Researcher: Which surface does this nanobody cover on the nucleotidyltransferase domain-containing protein from Mitsuokella multacida?

The target is: MKPKLPFLEGFIQDVKKIYGKDLKRMILFGSYARKEQTVDSDINIFVIVDDRLDSLKKKDNALYDASYELTLSSGVPVHPMAVSKTQFDKWKDVYPLYREVQKDGVVLYDADSRKDV

The starting binder is: QVQLVESGGGLVQAGGSLRLSCAASGFTFGIVLTRWYRQAPGKEREWVAAIVISSGTAYYADSVKGRFTISRDNAKNTVYLQMNSLKPEDTAVYYCNVLRRVGRPIYAKYWGQGTQVTVSA

This is the structural model for those sequences.
């Protein structure tokens, strides 16, 4: 029997607290996104943040702590990866991981990063 | 490194009980989760139960809910699977798996060698 995706809402809210308005997108990728997960599969979550890389790294421990709480409550290892929006937009068609996220990813959260005034 | 030894398997008649043990040795810190899986001949490995080591919170596959109980003894670095009301369908090699946090956010996974459970009709 294929494992079900755990409830992610608490983790999404934690990540929103970490990055505030700078959080742009959260994307499930890998086997869970493709519905190919097995009992040994991990959950992978791509986090796009509109911030500089050095500022982003200062928040990595908070992100990892939030993912650890989800790991404990779900029984499945959860691996977040935060990237800057600028780097993602620049390299999204080059890096194999960024292409995978775009091809197979399932959007968990999407902030409107455009203003139509 | 962590080494895992499963024990407690054997032959039992349907309706009977067995208690499996998964004893961890080596490094004893950083263990987050212990899970039980099983694999019947010709079938894929399936998840059975999991326990969060720090809290004792337990999770079960639907096929074993109400019949199996996972528990821990942190002083002994040992996790137990109490299997009651056993059915022939429970016949399998049972494996324990340990998730150990070795960094932030780095995990290592460890597997035992398995213990055979056979439930006769």
């Amino acid at each position: 029997m294929k494992p079900k995706l755990p409830f992610l809402e608490g983790f999404i809210q934690d990540v929103k607290k970490i990055y505030g308005k700078d959080l742009k997108r959260m994307i499930l990728f890998g086997s869970y996104a493709r519905k190919e997960q097995t009992v040994d599969s991990d959950i992978n979550i791509f986090v796009i943040v509109d911030d500089r890389l050095d500022s982003l790294k200062k928040k990595d421990n908070a992100l990892y702590d939030a993912s650890y709480e989800l790991t404990l409550s779900s029984g499945v290892p959860v691996h977040p990866m935060a990237v800057s929006k600028t780097q993602f937009d620049k390299w999204k068609d080059v890096y194999p991981l960024y292409r995978e996220v775009q091809k197979d990813g399932v959007v968990l959260y999407d902030a409107d990063s455009r203003k139509d005034v | 490194q962590v080494q895992l030894v499963e024990s407690g398997g054997g032959l039992v008649q349907a309706g009977g009980s067995l208690r499996l043990s998964c004893a961890a040795s080596g490094f004893t810190f950083g263990i987050v989760l212990t899970r039980w899986y099983r694999q019947a001949p010709g079938k894929e490995r399936e998840w059975v139960a999991a326990i969060v080591i720090s809290s004792g919170t337990a999770y079960y596959a639907d096929s074993v809910k109400g019949r199996f109980t996972i528990s821990r003894d942190n002083a002994k670095n040992t996790v137990y699977l109490q299997m009651n009301s056993l059915k022939p369908e429970d016949t399998a090699v049972y494996y324990c798996n340990v998730l150990r946090r070795v960094g932030r956010p780095i995990y290592a996974k460890y597997w035992g060698q398995g213990t055979q459970v056979t439930v006769s009709a």

Modeller: It covers one face of a helix, the loop and strand that follow, and a neighbouring acidic loop. On the target, the helix presents N61, Y64, D65, Y68, T71 and L72, then come G75, P77 and H79, while the acidic loop holds V39, D40 and D42. Numbering runs sequentially along each chain, without antibody conventions. Every structure and binding effect here is computed, not measured.

Researcher: Each variant builds on the incumbent, the best design so far, and mutations are always in the binder. Tell me what R104→W does to predicted affinity.

Modeller: Lowers it. R104, in CDR3, lies against the target's N61 and Y64 and forms a salt bridge with D65. Tryptophan has no charge to offer that aspartate, and the variant has no reliable placement.

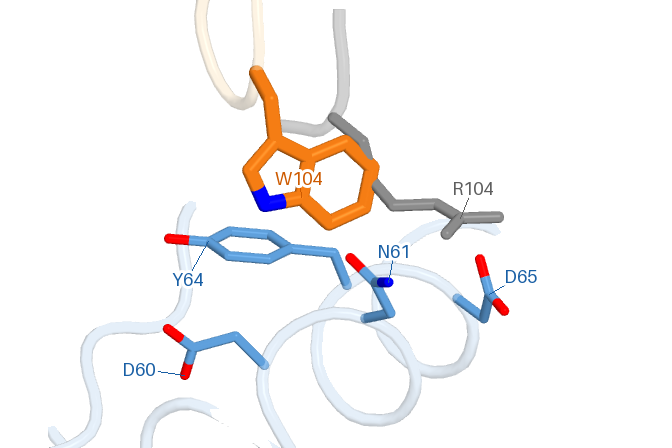
R104→W near the target's N61, Y64 and D65, with the old side chain gray, the new one orange and target residues blue. Here and below, any dashes link polar atoms that lie close in one sampled model; a bond that most other predictions lack is treated as absent in the text.

Researcher: Say whether L99→R hurts or helps modelled binding.

Modeller: Hurts. L99, also in CDR3, rests on the target's P77. A long, charged side chain probably suits that nonpolar ring poorly, and the docking becomes uncertain.

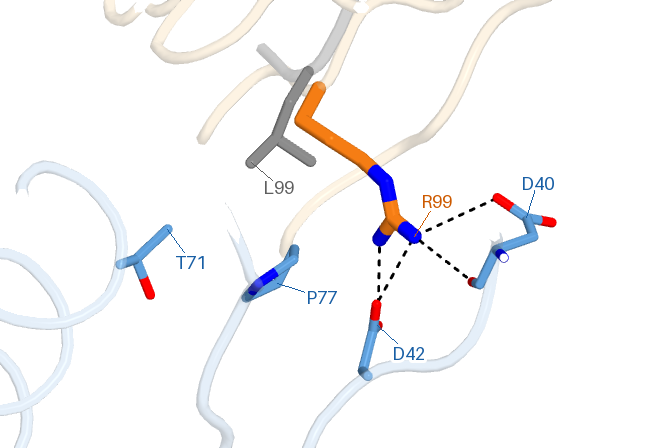
L99→R with the target's D40, D42, T71 and P77.

Researcher: Does Y107→L sacrifice predicted binding strength?

Modeller: Yes. Y107, in CDR3, contacts the target's Y68 and H79. Leucine presumably cannot replace its broad ring in this arrangement, and no dependable pose emerges.

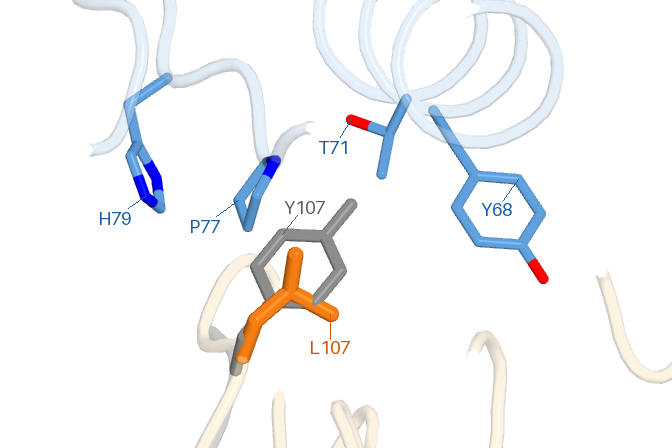
Y107→L overlaid on the earlier pose, near the target's Y68 and H79.

Researcher: What does L99→W/R101→W do to expected affinity?

Modeller: Lowers it. L99 covers the target's P77, and R101, further along CDR3, leans on Y68. With both replaced, the binder finds no clear position. The bulky rings may crowd the interface, but neither can be blamed alone.

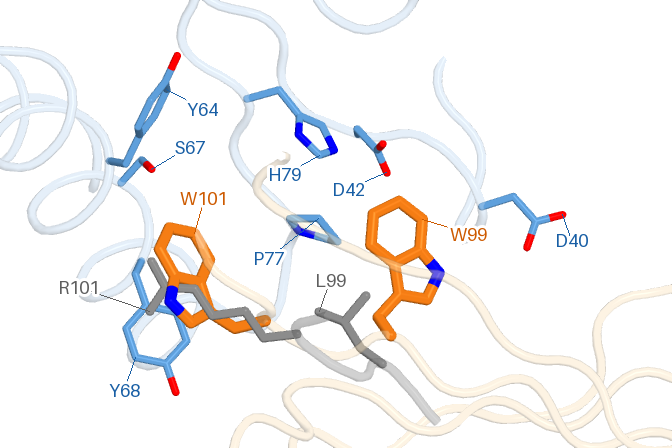
L99→W/R101→W near the target's Y64, Y68 and P77.

Researcher: Does R35→W/Y107→F hurt or help in the prediction?

Modeller: Hurts. R35, in CDR1, only grazes the target's G75 and P77, while phenylalanine keeps the ring that Y107 sets against Y68 and H79. The placement is doubtful, and either the added bulk or the missing hydroxyl could be responsible.

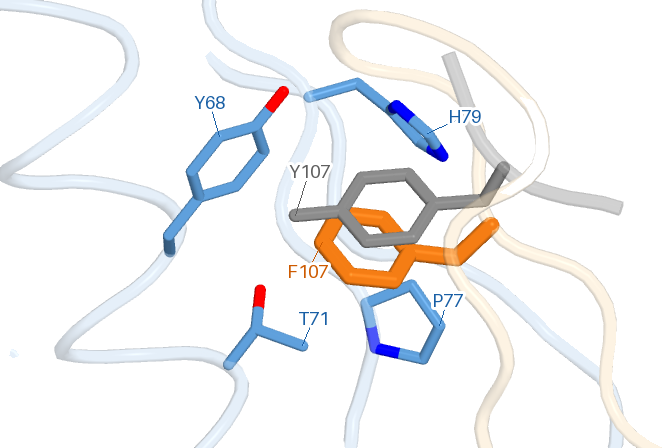
Y107→F with the target's Y68, T71, P77 and H79.

Researcher: Does L99→D/R104→S cost computed binding strength?

Modeller: Yes, and the pose is unresolved. Aspartate puts a charge where leucine meets the target's P77, and serine cannot make the salt bridge to D65. Either is a plausible cause.

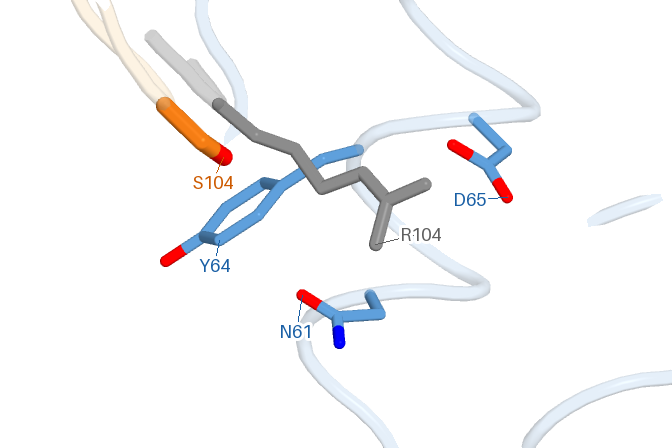
R104→S overlaid on the earlier pose, near the target's N61, Y64 and D65.

Researcher: Tell me what V32→G/R104→K does to predicted affinity.

Modeller: Leaves it about unchanged, so the incumbent stays. Lysine loses the target's N61 but keeps Y64 and the D65 salt bridge, suggesting that a long, positive side chain is what counts here. In CDR1, V32's packing against the target's Y68 gives way to a backbone hydrogen bond from glycine. The binder's framework W111 also gains a hydrogen bond to D40.

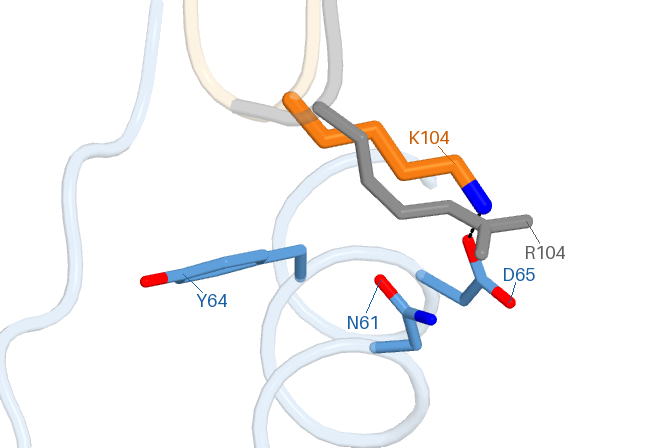
R104→K with the target's N61, Y64 and D65.

Researcher: Say whether V32→P/R104→Y hurts or helps modelled binding.

Modeller: Hurts, leaving no trustworthy pose. Proline constrains the backbone where V32 meets the target's Y68, and tyrosine removes the charge facing D65. Their effects cannot be separated.

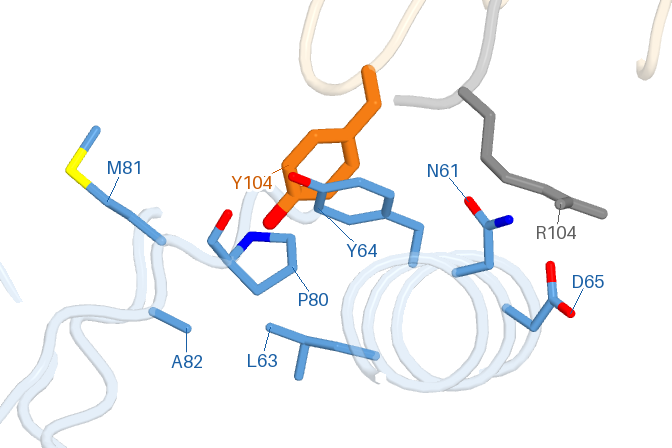
R104→Y overlaid on the earlier pose, near the target's N61, Y64 and D65.

Researcher: Does R104→V/Y107→Q sacrifice expected strength?

Modeller: Yes. Valine is short and neutral where arginine reaches the target's D65, and glutamine lacks the ring that meets Y68 and H79. Both losses may contribute, and the docking is ambiguous.

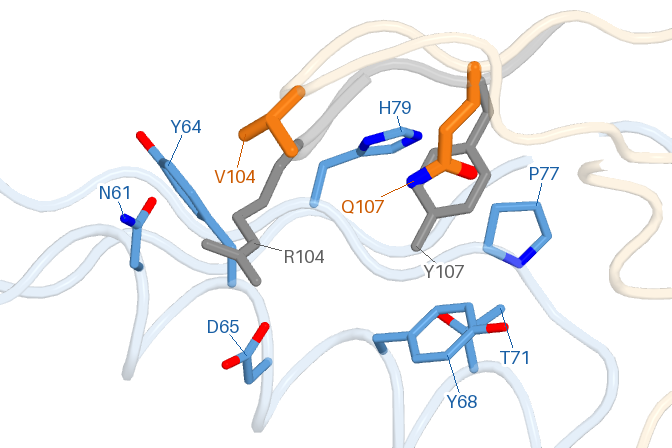
R104→V/Y107→Q overlaid on the earlier pose, near the target's Y64, D65, Y68 and H79.

Researcher: What does Y59→F/R104→Y do to computed affinity?

Modeller: Lowers it, again without a settled placement. Y59, in CDR2, only brushes the target's L72 and S73, so losing R104's salt bridge to D65 is the likelier cause, though the pair does not isolate it.

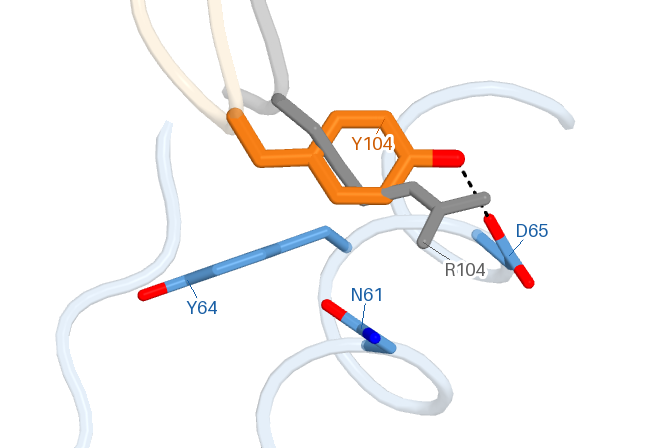
R104→Y with the target's N61, Y64 and D65.

Researcher: Does P105→I/Y107→R hurt or help predicted binding?

Modeller: Helps, and this becomes the incumbent. In CDR3, P105 gives up the target's Y64 and Y107 gives up Y68 and H79, with neither replacement making a lasting contact. Instead the pose shifts. The binder's I106 settles against Y68 and P77, and R104 pairs with D60, while K109 loses its bonds to D40 and D42. The gain may come from that rearrangement, but neither mutation can take sole credit.

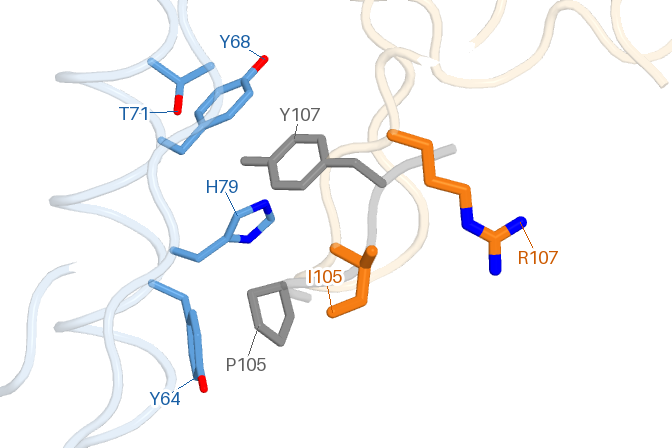
P105→I/Y107→R with the target's Y64, Y68, T71 and H79.

Researcher: Does R104→Y/I106→Y sacrifice modelled strength?

Modeller: Yes, a great deal. R104 now engages the target's D60 and Y64, and I106 nestles among Y68, T71 and P77. The tyrosines remove a charge and may overfill that space, and no convincing pose remains.

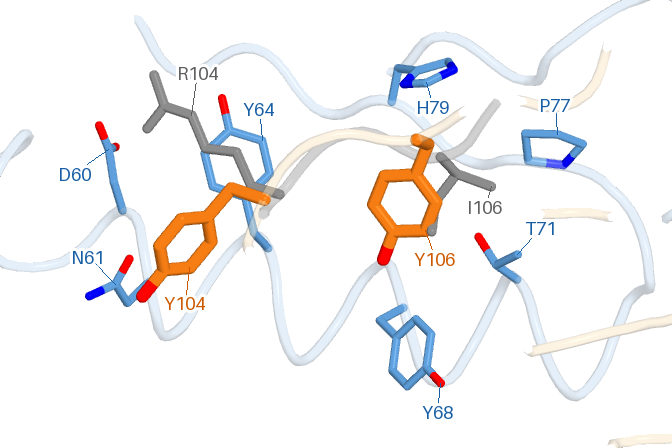
R104→Y/I106→Y overlaid on the earlier pose, near the target's D60, Y64, Y68 and P77.

Researcher: Tell me what Y59→N/L99→I does to expected affinity.

Modeller: Raises it, and both mutations carry forward. Isoleucine keeps the target's P77 and also reaches T71, as does the binder's L33 in CDR1. Y59 rests on the target's M1 in the outgoing incumbent, whereas asparagine has no stable partner, and V52 in CDR2 leaves L72. Closer packing around T71 may explain the gain, though the mutations are not separated.

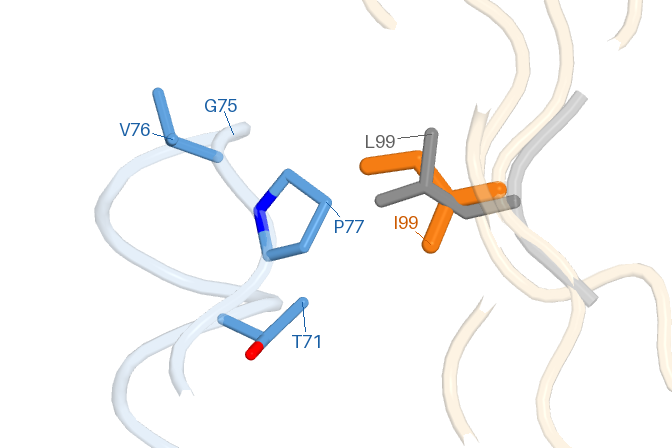
L99→I with the target's T71, G75, V76 and P77.

Researcher: Say whether F29→D hurts or helps computed binding.

Modeller: Hurts. Neither side chain at this CDR1 position keeps in touch with the target, so the contacts do not explain it. The phenylalanine might support the loop's shape.

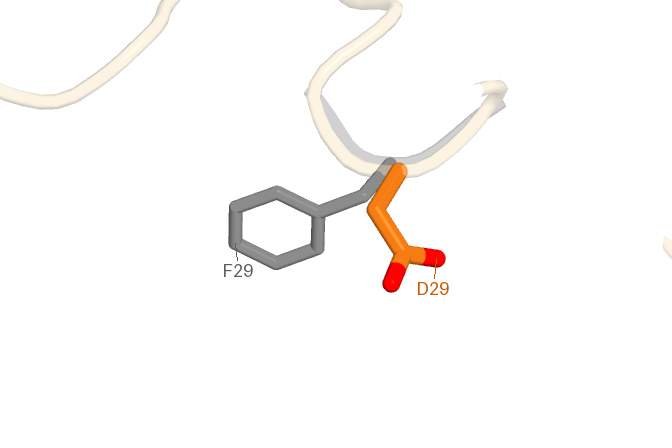
F29→D, with no target residue close enough to draw.

Researcher: Does I106→W sacrifice predicted strength?

Modeller: Yes, heavily. I106 sits against the target's Y68 and P77, and with tryptophan the binder has no credible placement. Taken with the earlier tyrosine variant, this suggests too little room for a large ring.

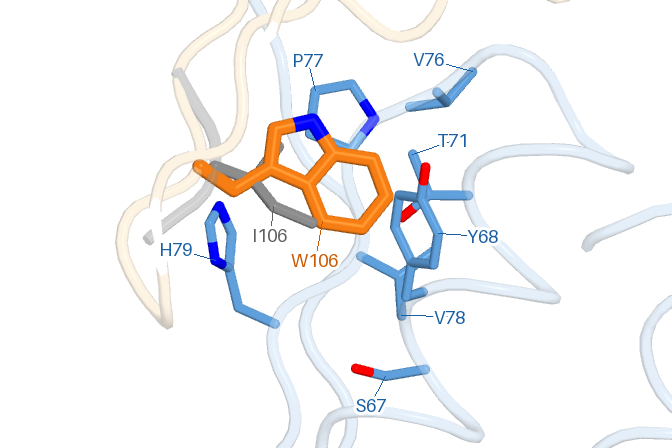
I106→W overlaid on the earlier pose, near the target's Y68, T71 and P77.

Researcher: What does R35→K/R101→E do to modelled affinity?

Modeller: Lowers it. Lysine preserves the hydrogen bond R35 now makes to the target's G75 backbone. Glutamate still touches Y68 but loses R101's current salt bridge with D65, making charge reversal the likelier culprit. The binder's R104 gains Y68 and a salt bridge to E69, and I105 gains Y64, but L33 leaves T71 and L72, and I99 leaves T71.

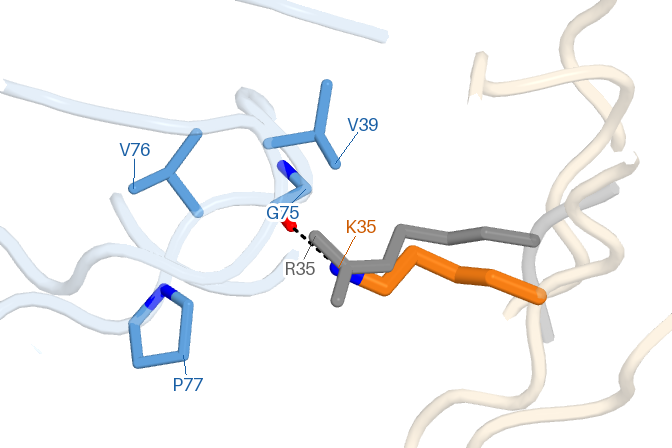
R35→K with the target's V39, G75, V76 and P77.

Researcher: Does R107→Y hurt or help predicted binding?

Modeller: Helps greatly, giving a new incumbent. Where arginine has no consistent contact, the restored tyrosine packs among the target's Y68, T71, P77 and H79 and hydrogen-bonds to T71. Its ring and hydroxyl seem well matched to this partly polar patch. The pose shifts, bringing the binder's V52 onto L72, R104 onto N61 and I105 onto Y64. That apparently outweighs I99 leaving T71, I106 leaving P77 and R101 losing its D65 salt bridge. It also suggests the earlier paired gain came despite the arginine.

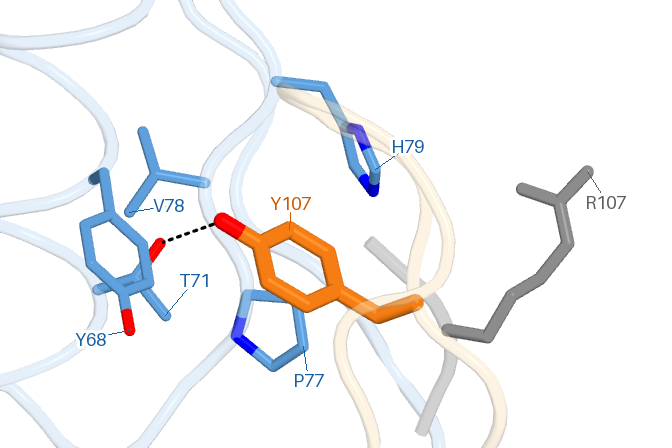
R107→Y with the target's Y68, T71, P77 and H79.

Researcher: Does L33→Y/Y107→N sacrifice expected strength?

Modeller: Yes, severely, and the docking becomes unreliable. L33 fits against the target's T71, L72 and G75, where tyrosine may be too large. Asparagine probably cannot fill the space that Y107 occupies between Y68 and H79. Either could account for the drop.

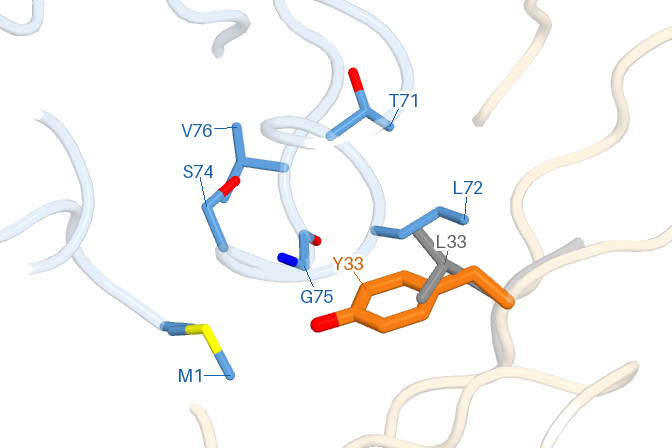
L33→Y overlaid on the earlier pose, near the target's T71, L72 and G75.

Researcher: Tell me what K109→N does to computed affinity.

Modeller: Lowers it sharply. In the incumbent, this CDR3 lysine again hydrogen-bonds to the target's D40 backbone and forms a salt bridge with D42. Asparagine, shorter and neutral, merely skims D40. The binder's L33 also loses T71 and L72, and Y107 loses Y68, so the lysine appears to steady the wider interface in this pose.

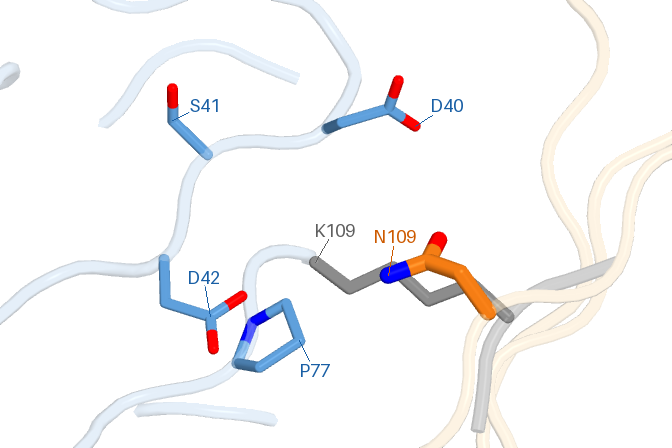
K109→N with the target's D40, S41, D42 and P77.

Researcher: Which design comes out best overall?

Modeller: The one carrying Y59→N/L99→I/P105→I, with the original Y107 restored. It is predicted to bind far better than the start, with a confidently modelled interface.

Its sequence is: QVQLVESGGGLVQAGGSLRLSCAASGFTFGIVLTRWYRQAPGKEREWVAAIVISSGTANYADSVKGRFTISRDNAKNTVYLQMNSLKPEDTAVYYCNVIRRVGRIIYAKYWGQGTQVTVSA

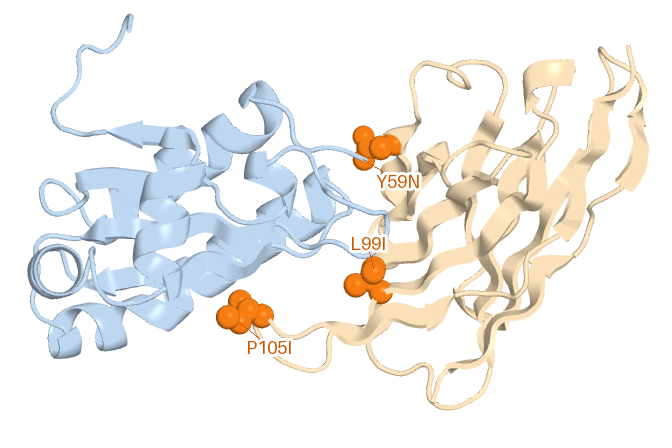
The final complex, with the target pale blue, the binder pale orange and side chains that differ from the start as orange spheres.

Researcher: What does this target want from a binder?

Modeller: The predictions favor a packed centre flanked by positive charges. The strongest single-mutation evidence supports tyrosine at binder position 107, among the target's Y68, T71, P77 and H79, and lysine at 109, facing D40 and D42. Position 104 favors a long, positive side chain near D65, with arginine retained and lysine tolerated in a paired variant.

Around these, the best model uses medium-sized nonpolar side chains: L33 on the target's T71, L72 and G75, I99 on P77, and I105 on Y64 and P80, with a backbone hydrogen bond to H79. The isoleucines each arrive alongside another mutation, so their individual value is less certain. The binder's V32 and R101 cover Y68, V52 covers L72, and R35 bonds to the G75 backbone. Framework residues Y37, R45 and W111 surround the target's V39, with W111 also bonding to D40.

The predictions argue against neutral replacements at binder positions 104 and 109, leucine at 107, charge at 99, a large ring at 106 and aspartate at 29. On paired evidence only, they also discourage acid at 101 and added bulk at 33.